# Reading an Interface: A Minibinder Against a DUF7718 Domain-Containing Protein

The target is a DUF7718 domain-containing protein from a Chloroflexota bacterium; the chain used here may be only one domain of it. Every structure and binding outcome below is a computer estimate, and none has been measured in a laboratory.

Target sequence: MRHVEFRRLLEDNIALRVEFDSERGRIIHFVAQLECQFDDDETWIAVVRYDTAHGYAHRDTMHPHQREEKTRMTMQDYNEAFTMAVNDIVGRRREYYRRYETWLKK

The starting design is a minibinder of 93 residues.

Starting binder sequence: QSDWFRAEFPDGTTLEQRVRDEDGDPANDVFVVIIQDADNRIVIFEVVDGEVEPLDPAAAGVTVISSERDGDRYTVTVEDEDGNTLTFTFVRI

Computed backbone of the complex, before any changes:
Amino acid sequence: MRHVEFRRLLEDNIALRVEFDSERGRIIHFVAQLECQFDDDETWIAVVRYDTAHGYAHRDTMHPHQREEKTRMTMQDYNEAFTMAVNDIVGRRREYYRRYETWLKK
Amino acid sequence: QSDWFRAEFPDGTTLEQRVRDEDGDPANDVFVVIIQDADNRIVIFEVVDGEVEPLDPAAAGVTVISSERDGDRYTVTVEDEDGNTLTFTFVRI
């Protein structure tokens, strides 16, 4: 079993952070997280996180002024869940950025 | 035996990665590769000891054509099922 960590800069202020454990192409656990920088702050803030921390795949939606929201993913296969998570983060990165920015300024 | 490598992808983007075995030791024969296909879908796979281990079924048609290690630099060229070739370079940080 291997532990993999990677971080990819998607835009100057938007990054994908991924961790997973794998064995022979099978994902055992994963985290896929969208991180953003806002305004003049150099801090990277988690905006959306997909993970398997409780024994099933779920999405956490971060909020600056409220508790996070948890949504269970419908697929049971972690390879499918991981693939969907990464594609969602990359594909919707700007939507997630703008949504969090709106909440932050309230 | 640095823990981190910086990957440069054909589209000019970069990625930093670290791979460890289950004892926590560096797994320097394992690299994560990301390809964006023609539909802008992200396909992720591992290259393990010069061979593809797909994480996504879309990577099942990807093969390693060549791999070369020169000190802290690892270069891998893959071919997709359409015959397109891509070269990825990983350099220890």

In the predicted complex, the binder's second strand runs along the target's first strand. Backbone hydrogen bonds link binder Glu16, Arg18, Arg20 and Glu22 to the target's Arg7, Glu5, His3 and Met1. Around this seam, binder Leu15, Gln17, Val32 and Ile34 rest against the target's Phe6, while Val19 and Val30 lie on its Arg2. Charges pair up too: binder Asp11 with the target's Arg8, Arg18 with Glu5, and both Glu46 and Glu53 with Arg2. Further along, binder Ile42 and Ile44 meet a target helix at Val86 and Val90, and Leu55 sits by Phe20 and Gly25.

Each round changes the parent, meaning the best design so far. Try to answer each question before reading on.

## Round 1

Q: Does Val19→Ser + Leu55→Ser make the binder bind the target better? In the parent, Val19, on strand 2, touches the target's Arg2 and Val4. Leu55, in a loop, covers the target's Phe20 and Gly25, and its backbone hydrogen-bonds to Asn79.

A: No, it is predicted to bind much worse, and the parent stays. The model can no longer place the binder reliably, so there are no new contacts to read. A likely reason is that small, polar serines give up nonpolar contact at both sites, though the pair cannot show which loss matters more.

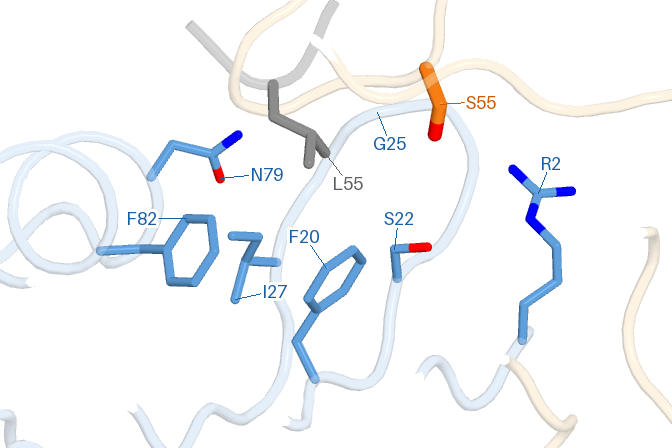
Close-up of Leu55→Ser laid onto the earlier design's pose, with the old side chain in gray, the new one in orange and target residues including Phe20, Gly25 and Asn79 in blue. Only one of the repeated predictions is pictured each time, with dashes for its possible hydrogen bonds; the text follows the consensus of the predictions, so the two can differ.

## Round 2

Q: Imagine a version of this binder that differs from the parent only by Glu22→Met + Val32→Trp. How would its affinity for the target compare? Glu22, in a loop, pairs backbone to backbone with the target's Met1. Val32, on strand 3, nestles against the target's Val4 and Phe6.

A: Much lower predicted affinity than the parent, which is kept. Again the docked arrangement becomes unreliable. Tryptophan is far larger than valine and may not fit where Val32 sits, but Glu22→Met changes at the same time and could contribute.

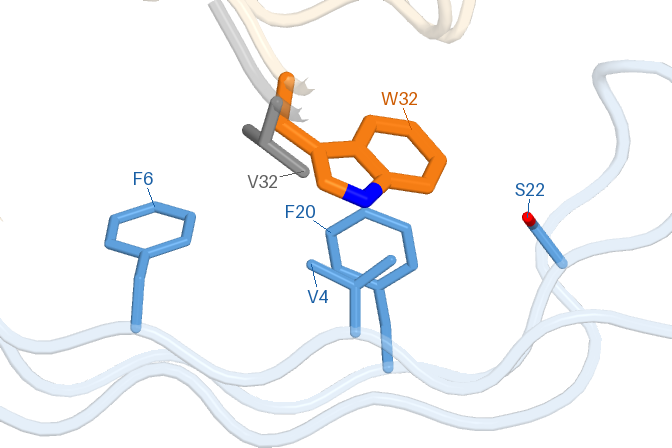
Close-up of Val32→Trp, with the target's Val4, Phe6, Phe20 and Ser22 drawn.

## Round 3

Q: How would you describe the impact of Ile44→Val + Glu46→Arg on binding? Both residues are on strand 4. Ile44 touches the target's Phe82 and Val86. Glu46 forms a salt bridge with the target's Arg2, lies against Phe20 and hydrogen-bonds to Ser22.

A: Strongly negative, most likely, so the parent is unchanged. The prediction offers no dependable pose. Arg46 would put a positive charge where a negative one had paired with the target's Arg2, a plausible source of trouble. The milder trim at Ile44 cannot be judged separately.

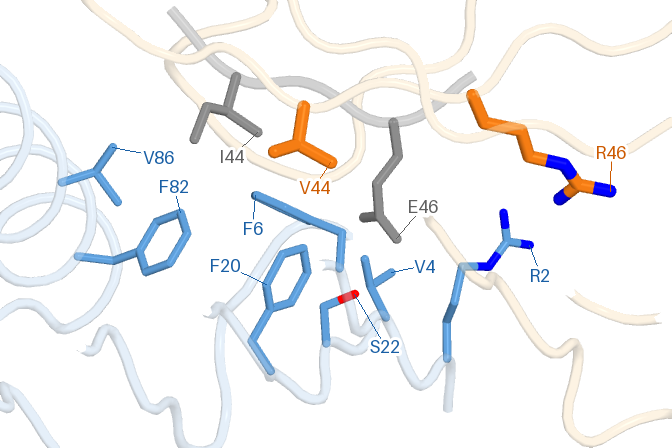
Close-up of Glu46→Arg and Ile44→Val, with target residues including Arg2, Phe20, Phe82 and Val86 drawn.

## Round 4

Q: Say we engineer Glu22→Trp + Arg41→Tyr into the binder. Gain, loss, or no real change in binding? Glu22 holds its backbone pairing with the target's Met1, and Arg41, on strand 4, only grazes the target's Thr83 and Asn87.

A: A large loss, by prediction; the parent remains. The binder has no trustworthy placement here either. Both replacements are bulky aromatics, but without a usable pose the contacts do not explain the result.

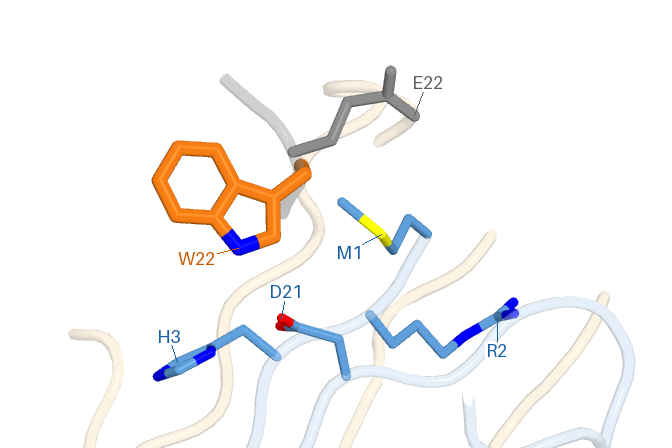
Close-up of Glu22→Trp, with the target's Met1, Arg2, His3 and Asp21 drawn.

## Round 5

Q: Does Gln17→Ala + Val30→Leu improve binding to the target? Gln17, on strand 2, lies against the target's Phe6, and Val30, on strand 3, against its Arg2.

A: No, predicted binding falls sharply, and the parent stays. The binder shifts on the target. Ala17 only brushes Glu5 and Phe6, and Leu30 has no lasting contact. Binder Asp21 and Asp29 gain salt bridges with the target's Arg2, yet Glu16 loses its pairing with Arg7 and Ile42 its hydrogen bond to Asn87. Alanine's short side chain may leave Phe6 poorly covered, but the two mutations cannot be separated.

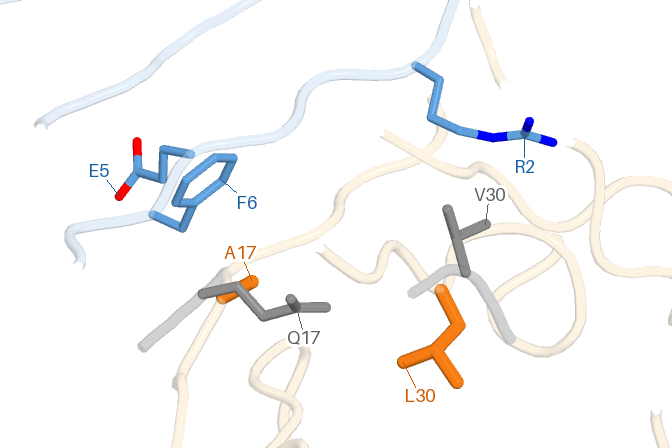
Close-up of Gln17→Ala and Val30→Leu, with the target's Arg2, Glu5 and Phe6 drawn.

## Round 6

Q: Picture the parent with only Ile42→Lys + Leu55→Asp changed. How would its affinity compare? Ile42, on strand 4, touches the target's Val86 and Val90, and its backbone hydrogen-bonds to Asn87. Leu55 covers the target's Phe20 and Gly25 and holds Asn79 through its backbone.

A: Far lower affinity is predicted, and the parent is retained. No convincing pose survives. Both mutations place a charge beside nonpolar target residues, which probably costs binding, though the shares are unknown.

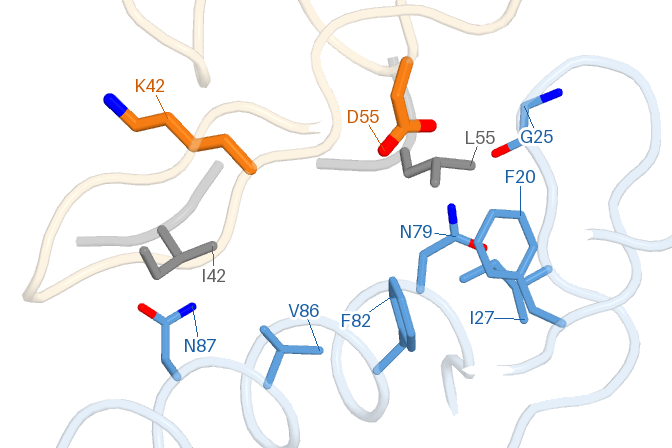
Close-up of Leu55→Asp and Ile42→Lys laid onto the earlier design's pose, with target residues including Phe20, Asn79, Val86 and Asn87 drawn.

## Round 7

Q: What is the likely impact of Arg20→Asn + Ile42→Leu on binding? Arg20, on strand 2, pairs backbone to backbone with the target's His3. Ile42 has the contacts described in the previous round.

A: Negligible, most likely, and the parent stays as it is. Asn20 keeps the backbone pairing with His3. Leu42 keeps the hydrogen bond to Asn87 and the contact with Val90, but not the one with Val86. Leucine is as nonpolar as isoleucine, which may be why little changes.

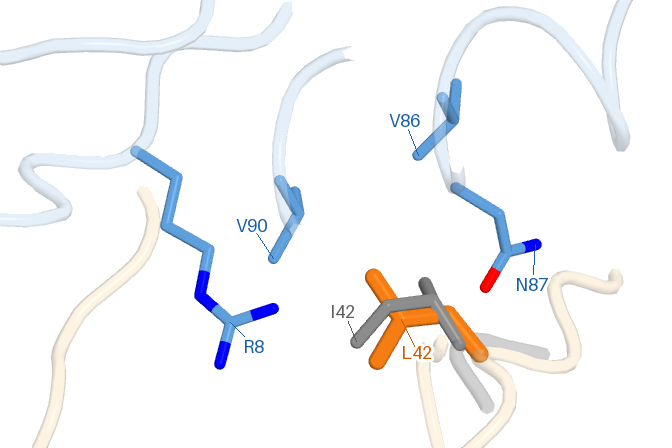
Close-up of Ile42→Leu, with the target's Arg8, Val86, Asn87 and Val90 drawn.

## Round 8

Q: Suppose Phe9→Gln + Ile42→Pro goes into the binder. Gain, loss, or no real change? Phe9, on strand 1, has no steady contact with the target, while Ile42 still meets Val86, Val90 and Asn87.

A: A gain, by prediction, so both mutations carry forward into a new parent. Gln9 just grazes the target's Arg8. Pro42 touches Val86, Asn87 and Val90, though the backbone hydrogen bond to Asn87 is gone. Binder Thr14 also gains a backbone pairing with the target's Leu9. Proline is compact and nonpolar, which may suit the two valines, but Phe9→Gln could share the credit.

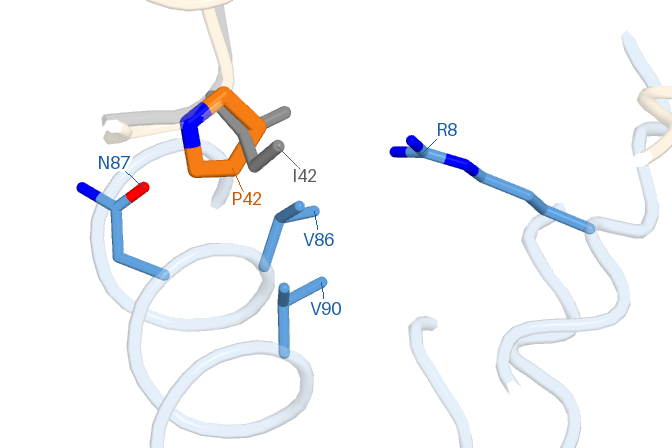
Close-up of Ile42→Pro, with the target's Arg8, Val86, Asn87 and Val90 drawn.

## Round 9

Q: Does Glu16→Gly + Val30→Asp help the binder hold the target? Glu16, on strand 2, pairs through its backbone with the target's Arg7, and Val30 rests on Arg2.

A: No, binding is predicted to be much worse, and the round 8 parent stays. The model loses confidence in where the binder sits. Glycine is flexible and may weaken the strand at position 16, but Val30→Asp might equally be to blame.

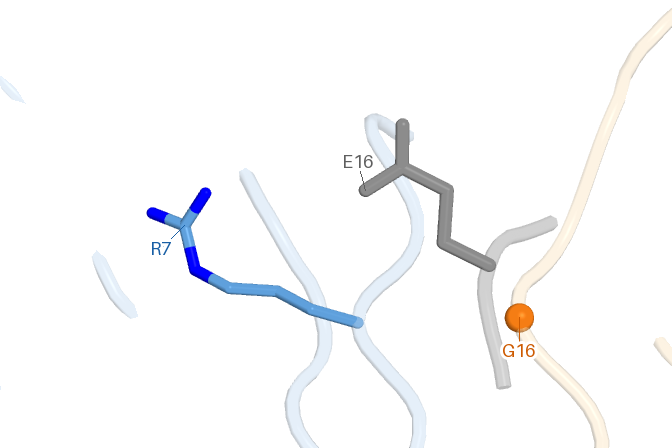
Close-up of Glu16→Gly, with the target's Arg7 drawn.

## Round 10

Q: Take the parent and change only Leu15→Val + Arg41→Val. Higher, lower or similar affinity? Leu15, on strand 2, packs against the target's Phe6. Arg41 is only loosely near the target's Asn87.

A: Much lower, according to the prediction, so the parent holds. Yet Val15 touches both Phe6 and Arg8, Val41 sits on Asn87, and binder Gln36 gains a hydrogen bond to Arg8. The one listed loss is Thr14's pairing with the target's Leu9. These contacts do not account for so large a drop.

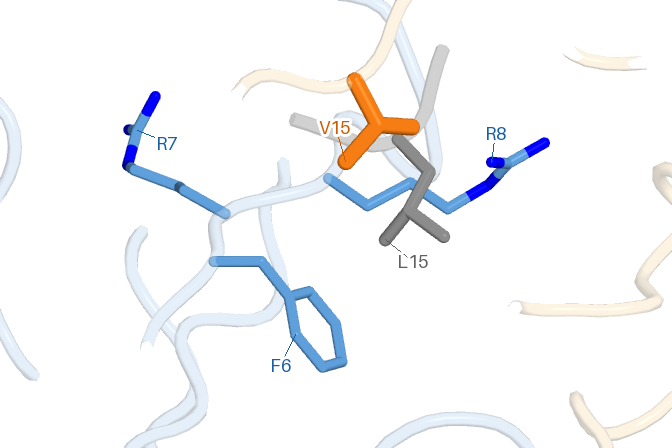
Close-up of Leu15→Val, with the target's Phe6, Arg7 and Arg8 drawn.

## Round 11

Q: How would Val30→Asn + Glu53→Asp affect binding? Val30 lies on the target's Arg2. Glu53, on strand 5, makes a salt bridge with Arg2, and its side chain hydrogen-bonds to the backbone of Gly25.

A: Negatively, most likely, and the parent is kept. Asn30 still touches Arg2 and Asp53 still pairs with it, but the hydrogen bond to Gly25 disappears, as does binder Asp56's contact with Thr83. Aspartate carries the same charge on a shorter side chain, which may explain the missing bond; Val30→Asn may also contribute.

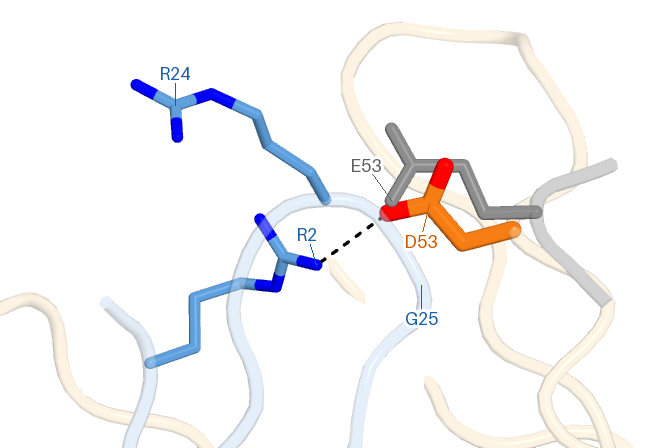
Close-up of Glu53→Asp, with the target's Arg2, Arg24 and Gly25 drawn.

## Round 12

Q: Say the binder receives Asp11→Ser + Arg41→Gln. Gain, loss, or no real change? Asp11, in a loop, forms a salt bridge with the target's Arg8, and Arg41 has only its slight touch on Asn87.

A: A large loss is predicted, and the parent stands. Ser11 has no steady contact, while Gln41 now lies on Val90. Binder Trp4 gains His3 and Ile44 gains Phe6, but Thr14 loses its pairing with Leu9 and Val32 its contact with Phe6. Removing the negative charge facing Arg8 is a reasonable suspect, though not an isolated one.

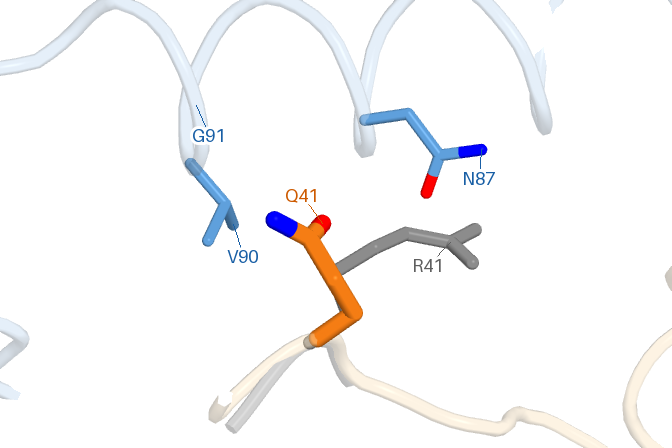
Close-up of Arg41→Gln, with the old binder laid onto the new pose and the target's Asn87, Val90 and Gly91 drawn.

## Round 13

Q: Does Pro42→Gly + Glu46→Arg strengthen the binder's hold? Pro42 touches the target's Val86, Asn87 and Val90. Glu46 pairs with Arg2, lies on Phe20 and hydrogen-bonds to Ser22.

A: No, predicted binding drops heavily, and the parent stays. Gly42 has no steady contact, Arg46 sits close to the target's Arg2, and binder Leu55 loses Ile27. Lost nonpolar cover at 42 and like charges at 46 could both hurt, and this pair cannot rank them.

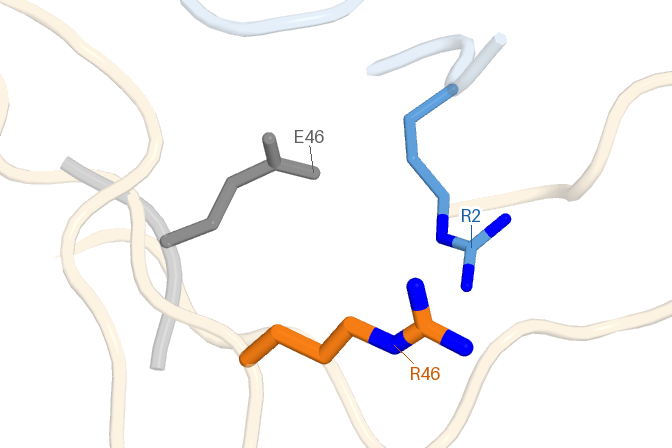
Close-up of Glu46→Arg, with the old binder laid onto the new pose and the target's Arg2 drawn.

## Round 14

Q: Imagine the parent altered only by Val32→Ile + Gln36→Tyr. How does its affinity compare? Val32 touches the target's Val4 and Phe6; Gln36, also on strand 3, barely reaches Arg8.

A: Comparable affinity is predicted, so the parent is not replaced. Ile32 keeps both of valine's contacts, as might be expected of a similar nonpolar side chain. Tyr36 packs against Arg8 and hydrogen-bonds to it, yet this brings no clear benefit.

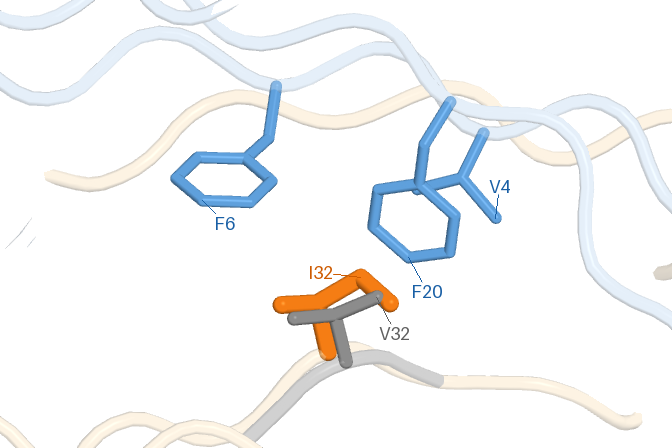
Close-up of Val32→Ile, with the target's Val4, Phe6 and Phe20 drawn.

## Round 15

Q: What impact would you expect from Leu15→Ile + Gln17→Val? These strand 2 residues both lie against the target's Phe6.

A: Strongly negative, most likely; the parent is unchanged. Ile15 touches Phe6 and Arg8, and Val17 stays on Phe6. The losses lie elsewhere: the backbone pairings of binder Thr14 with Leu9 and Glu16 with Arg7, and Glu53's hydrogen bond to Gly25. The new side chains seem to fit locally, so their own contacts do not explain the drop.

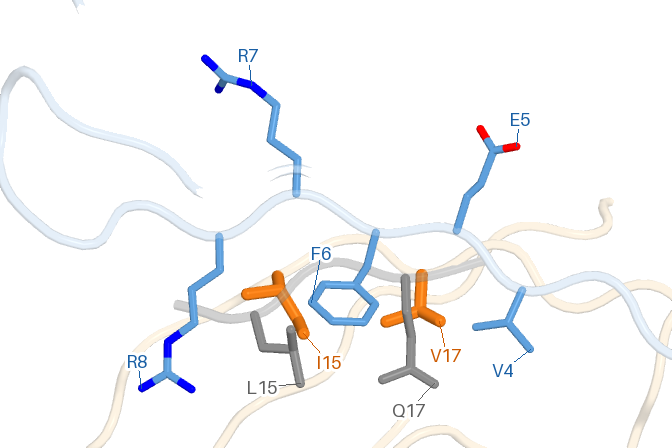
Close-up of Leu15→Ile and Gln17→Val, with the target's Val4, Glu5, Phe6, Arg7 and Arg8 drawn.

## Round 16

Q: We engineer Phe5→Trp + Gln36→Glu into the binder. Gain, loss, or no real change? Phe5, on strand 1, has no steady target contact, and Gln36 barely reaches Arg8.

A: A gain, by prediction, and both mutations join the parent. Trp5 still makes no steady contact. Glu36 forms a salt bridge with the target's Arg8, while binder Val32 lets go of Val4. Opposite charges at position 36 are the likeliest reason, although Phe5→Trp is not ruled out.

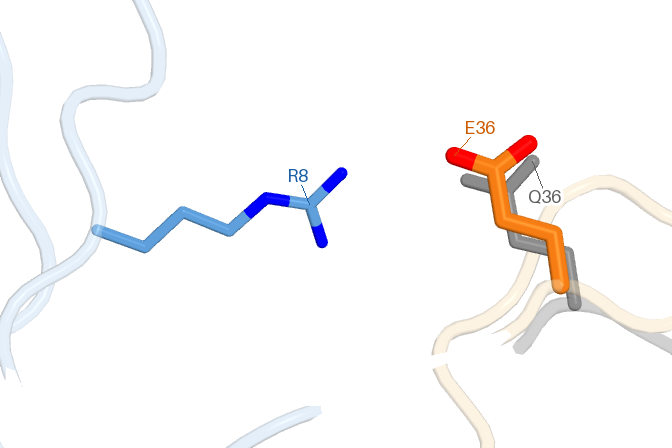
Close-up of Gln36→Glu, with the target's Arg8 drawn.

## Round 17

Q: Does Trp4→Lys + Arg18→Tyr give better binding? Trp4, on strand 1, rests on the target's Glu5. Arg18, on strand 2, pairs with Glu5 twice, through the backbone and through a salt bridge.

A: No, it is predicted to bind worse, and the round 16 parent remains. Lys4 has no steady contact. Tyr18 keeps the backbone pairing but, being uncharged, not the salt bridge. Binder Glu36 also loses its salt bridge with Arg8. The missing charge pairs fit the decline, without separating the two mutations.

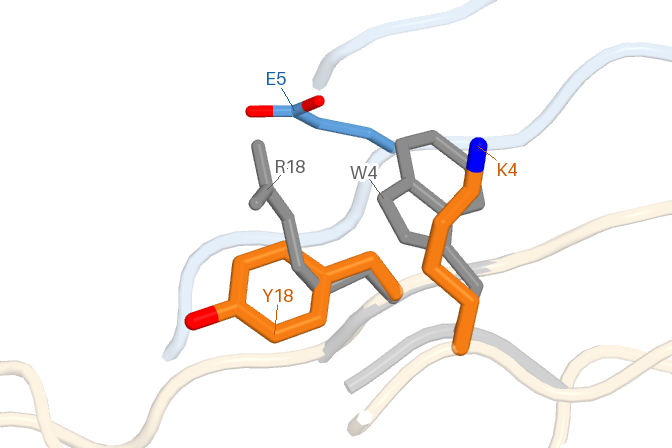
Close-up of Arg18→Tyr and Trp4→Lys, with the target's Glu5 drawn.

## Round 18

Q: Would Glu46→Leu + Leu55→Ile raise, lower or preserve the affinity? Glu46 has its salt bridge with Arg2, its hydrogen bond to Ser22 and its contact with Phe20. Leu55 touches Phe20, Gly25 and Ile27, with its backbone bonded to Asn79.

A: Higher affinity is predicted, and both mutations carry forward. Leu46 gives up the polar links and rests on the target's Val4. Ile55 keeps all of leucine's contacts and adds Phe82. Extra nonpolar contact may outweigh the lost salt bridge, but how the two mutations share the gain is unknown.

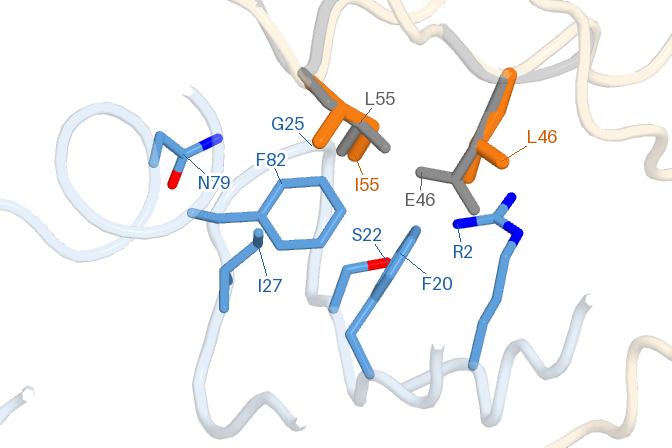
Close-up of Leu55→Ile and Glu46→Leu, with target residues including Arg2, Phe20, Ile27, Asn79 and Phe82 drawn.

## Round 19

Q: How would Glu22→Tyr + Ile55→Thr change binding? Glu22 pairs through its backbone with the target's Met1. Ile55 covers Phe20, Gly25, Ile27 and Phe82, with its backbone bonded to Asn79.

A: For the worse, most likely, and the round 18 parent stays. Tyr22 keeps its pairing. Thr55 keeps Gly25, Ile27 and the bond to Asn79, but loses both phenylalanines. Threonine is smaller and more polar than isoleucine, which fits that loss, though Glu22→Tyr may also play a part.

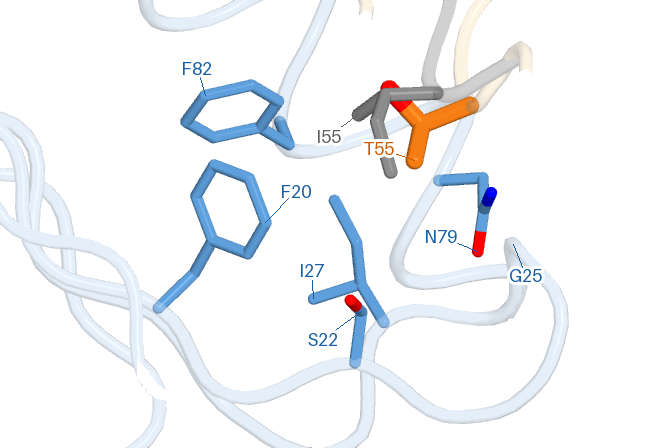
Close-up of Ile55→Thr, with target residues including Phe20, Gly25, Ile27, Asn79 and Phe82 drawn.

## The design that emerges

The best design is the round 18 parent, predicted to bind far better than the start. It carries Phe5→Trp, Phe9→Gln, Gln36→Glu, Ile42→Pro, Glu46→Leu and Leu55→Ile.

Final binder sequence: QSDWWRAEQPDGTTLEQRVRDEDGDPANDVFVVIIEDADNRPVIFLVVDGEVEPIDPAAAGVTVISSERDGDRYTVTVEDEDGNTLTFTFVRI

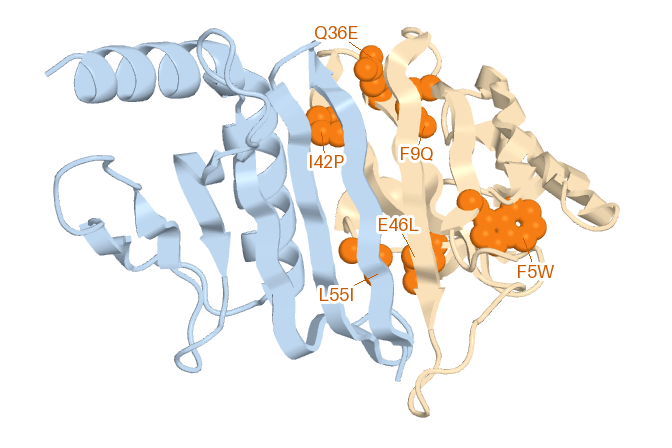
The whole final complex, with the target in pale blue, the binder in pale orange and the side chains that differ from the start as orange spheres.

## What this target wants from a binder

The predictions favor a binder strand paired along the target's first strand, through binder positions 14, 16, 18, 20 and 22. Pairing alone is not enough: Tyr18 and Tyr22 keep theirs in designs that score worse. Position 20 looks tolerant, since asparagine changes little there.

Position 55 favors a sizeable nonpolar side chain, with leucine or isoleucine over the target's Phe20. Serine, aspartate and threonine all appear in weaker designs. Position 42, facing Val86 and Val90, accepts isoleucine, leucine or proline, while lysine and glycine appear in much weaker ones. Position 32 takes valine or isoleucine, and tryptophan is a risk. Leucine at 15, glutamine at 17 and valine at 30 are best left alone, even though some replacements keep their contacts.

Charge should answer charge. Negative side chains suit positions 11 and 36, facing the target's Arg8, and position 53, where glutamate by Arg2 and Gly25 looks safer than aspartate. Arginine at 18 suits the target's Glu5. Position 46 does not need its negative charge, since leucine appears in the best design, but both designs with arginine there, near Arg2, fare badly.

Because mutations came in pairs, these remain leanings rather than proofs. Position 41 shows the limit: every replacement tried there accompanies a large predicted loss, and the contacts do not say why.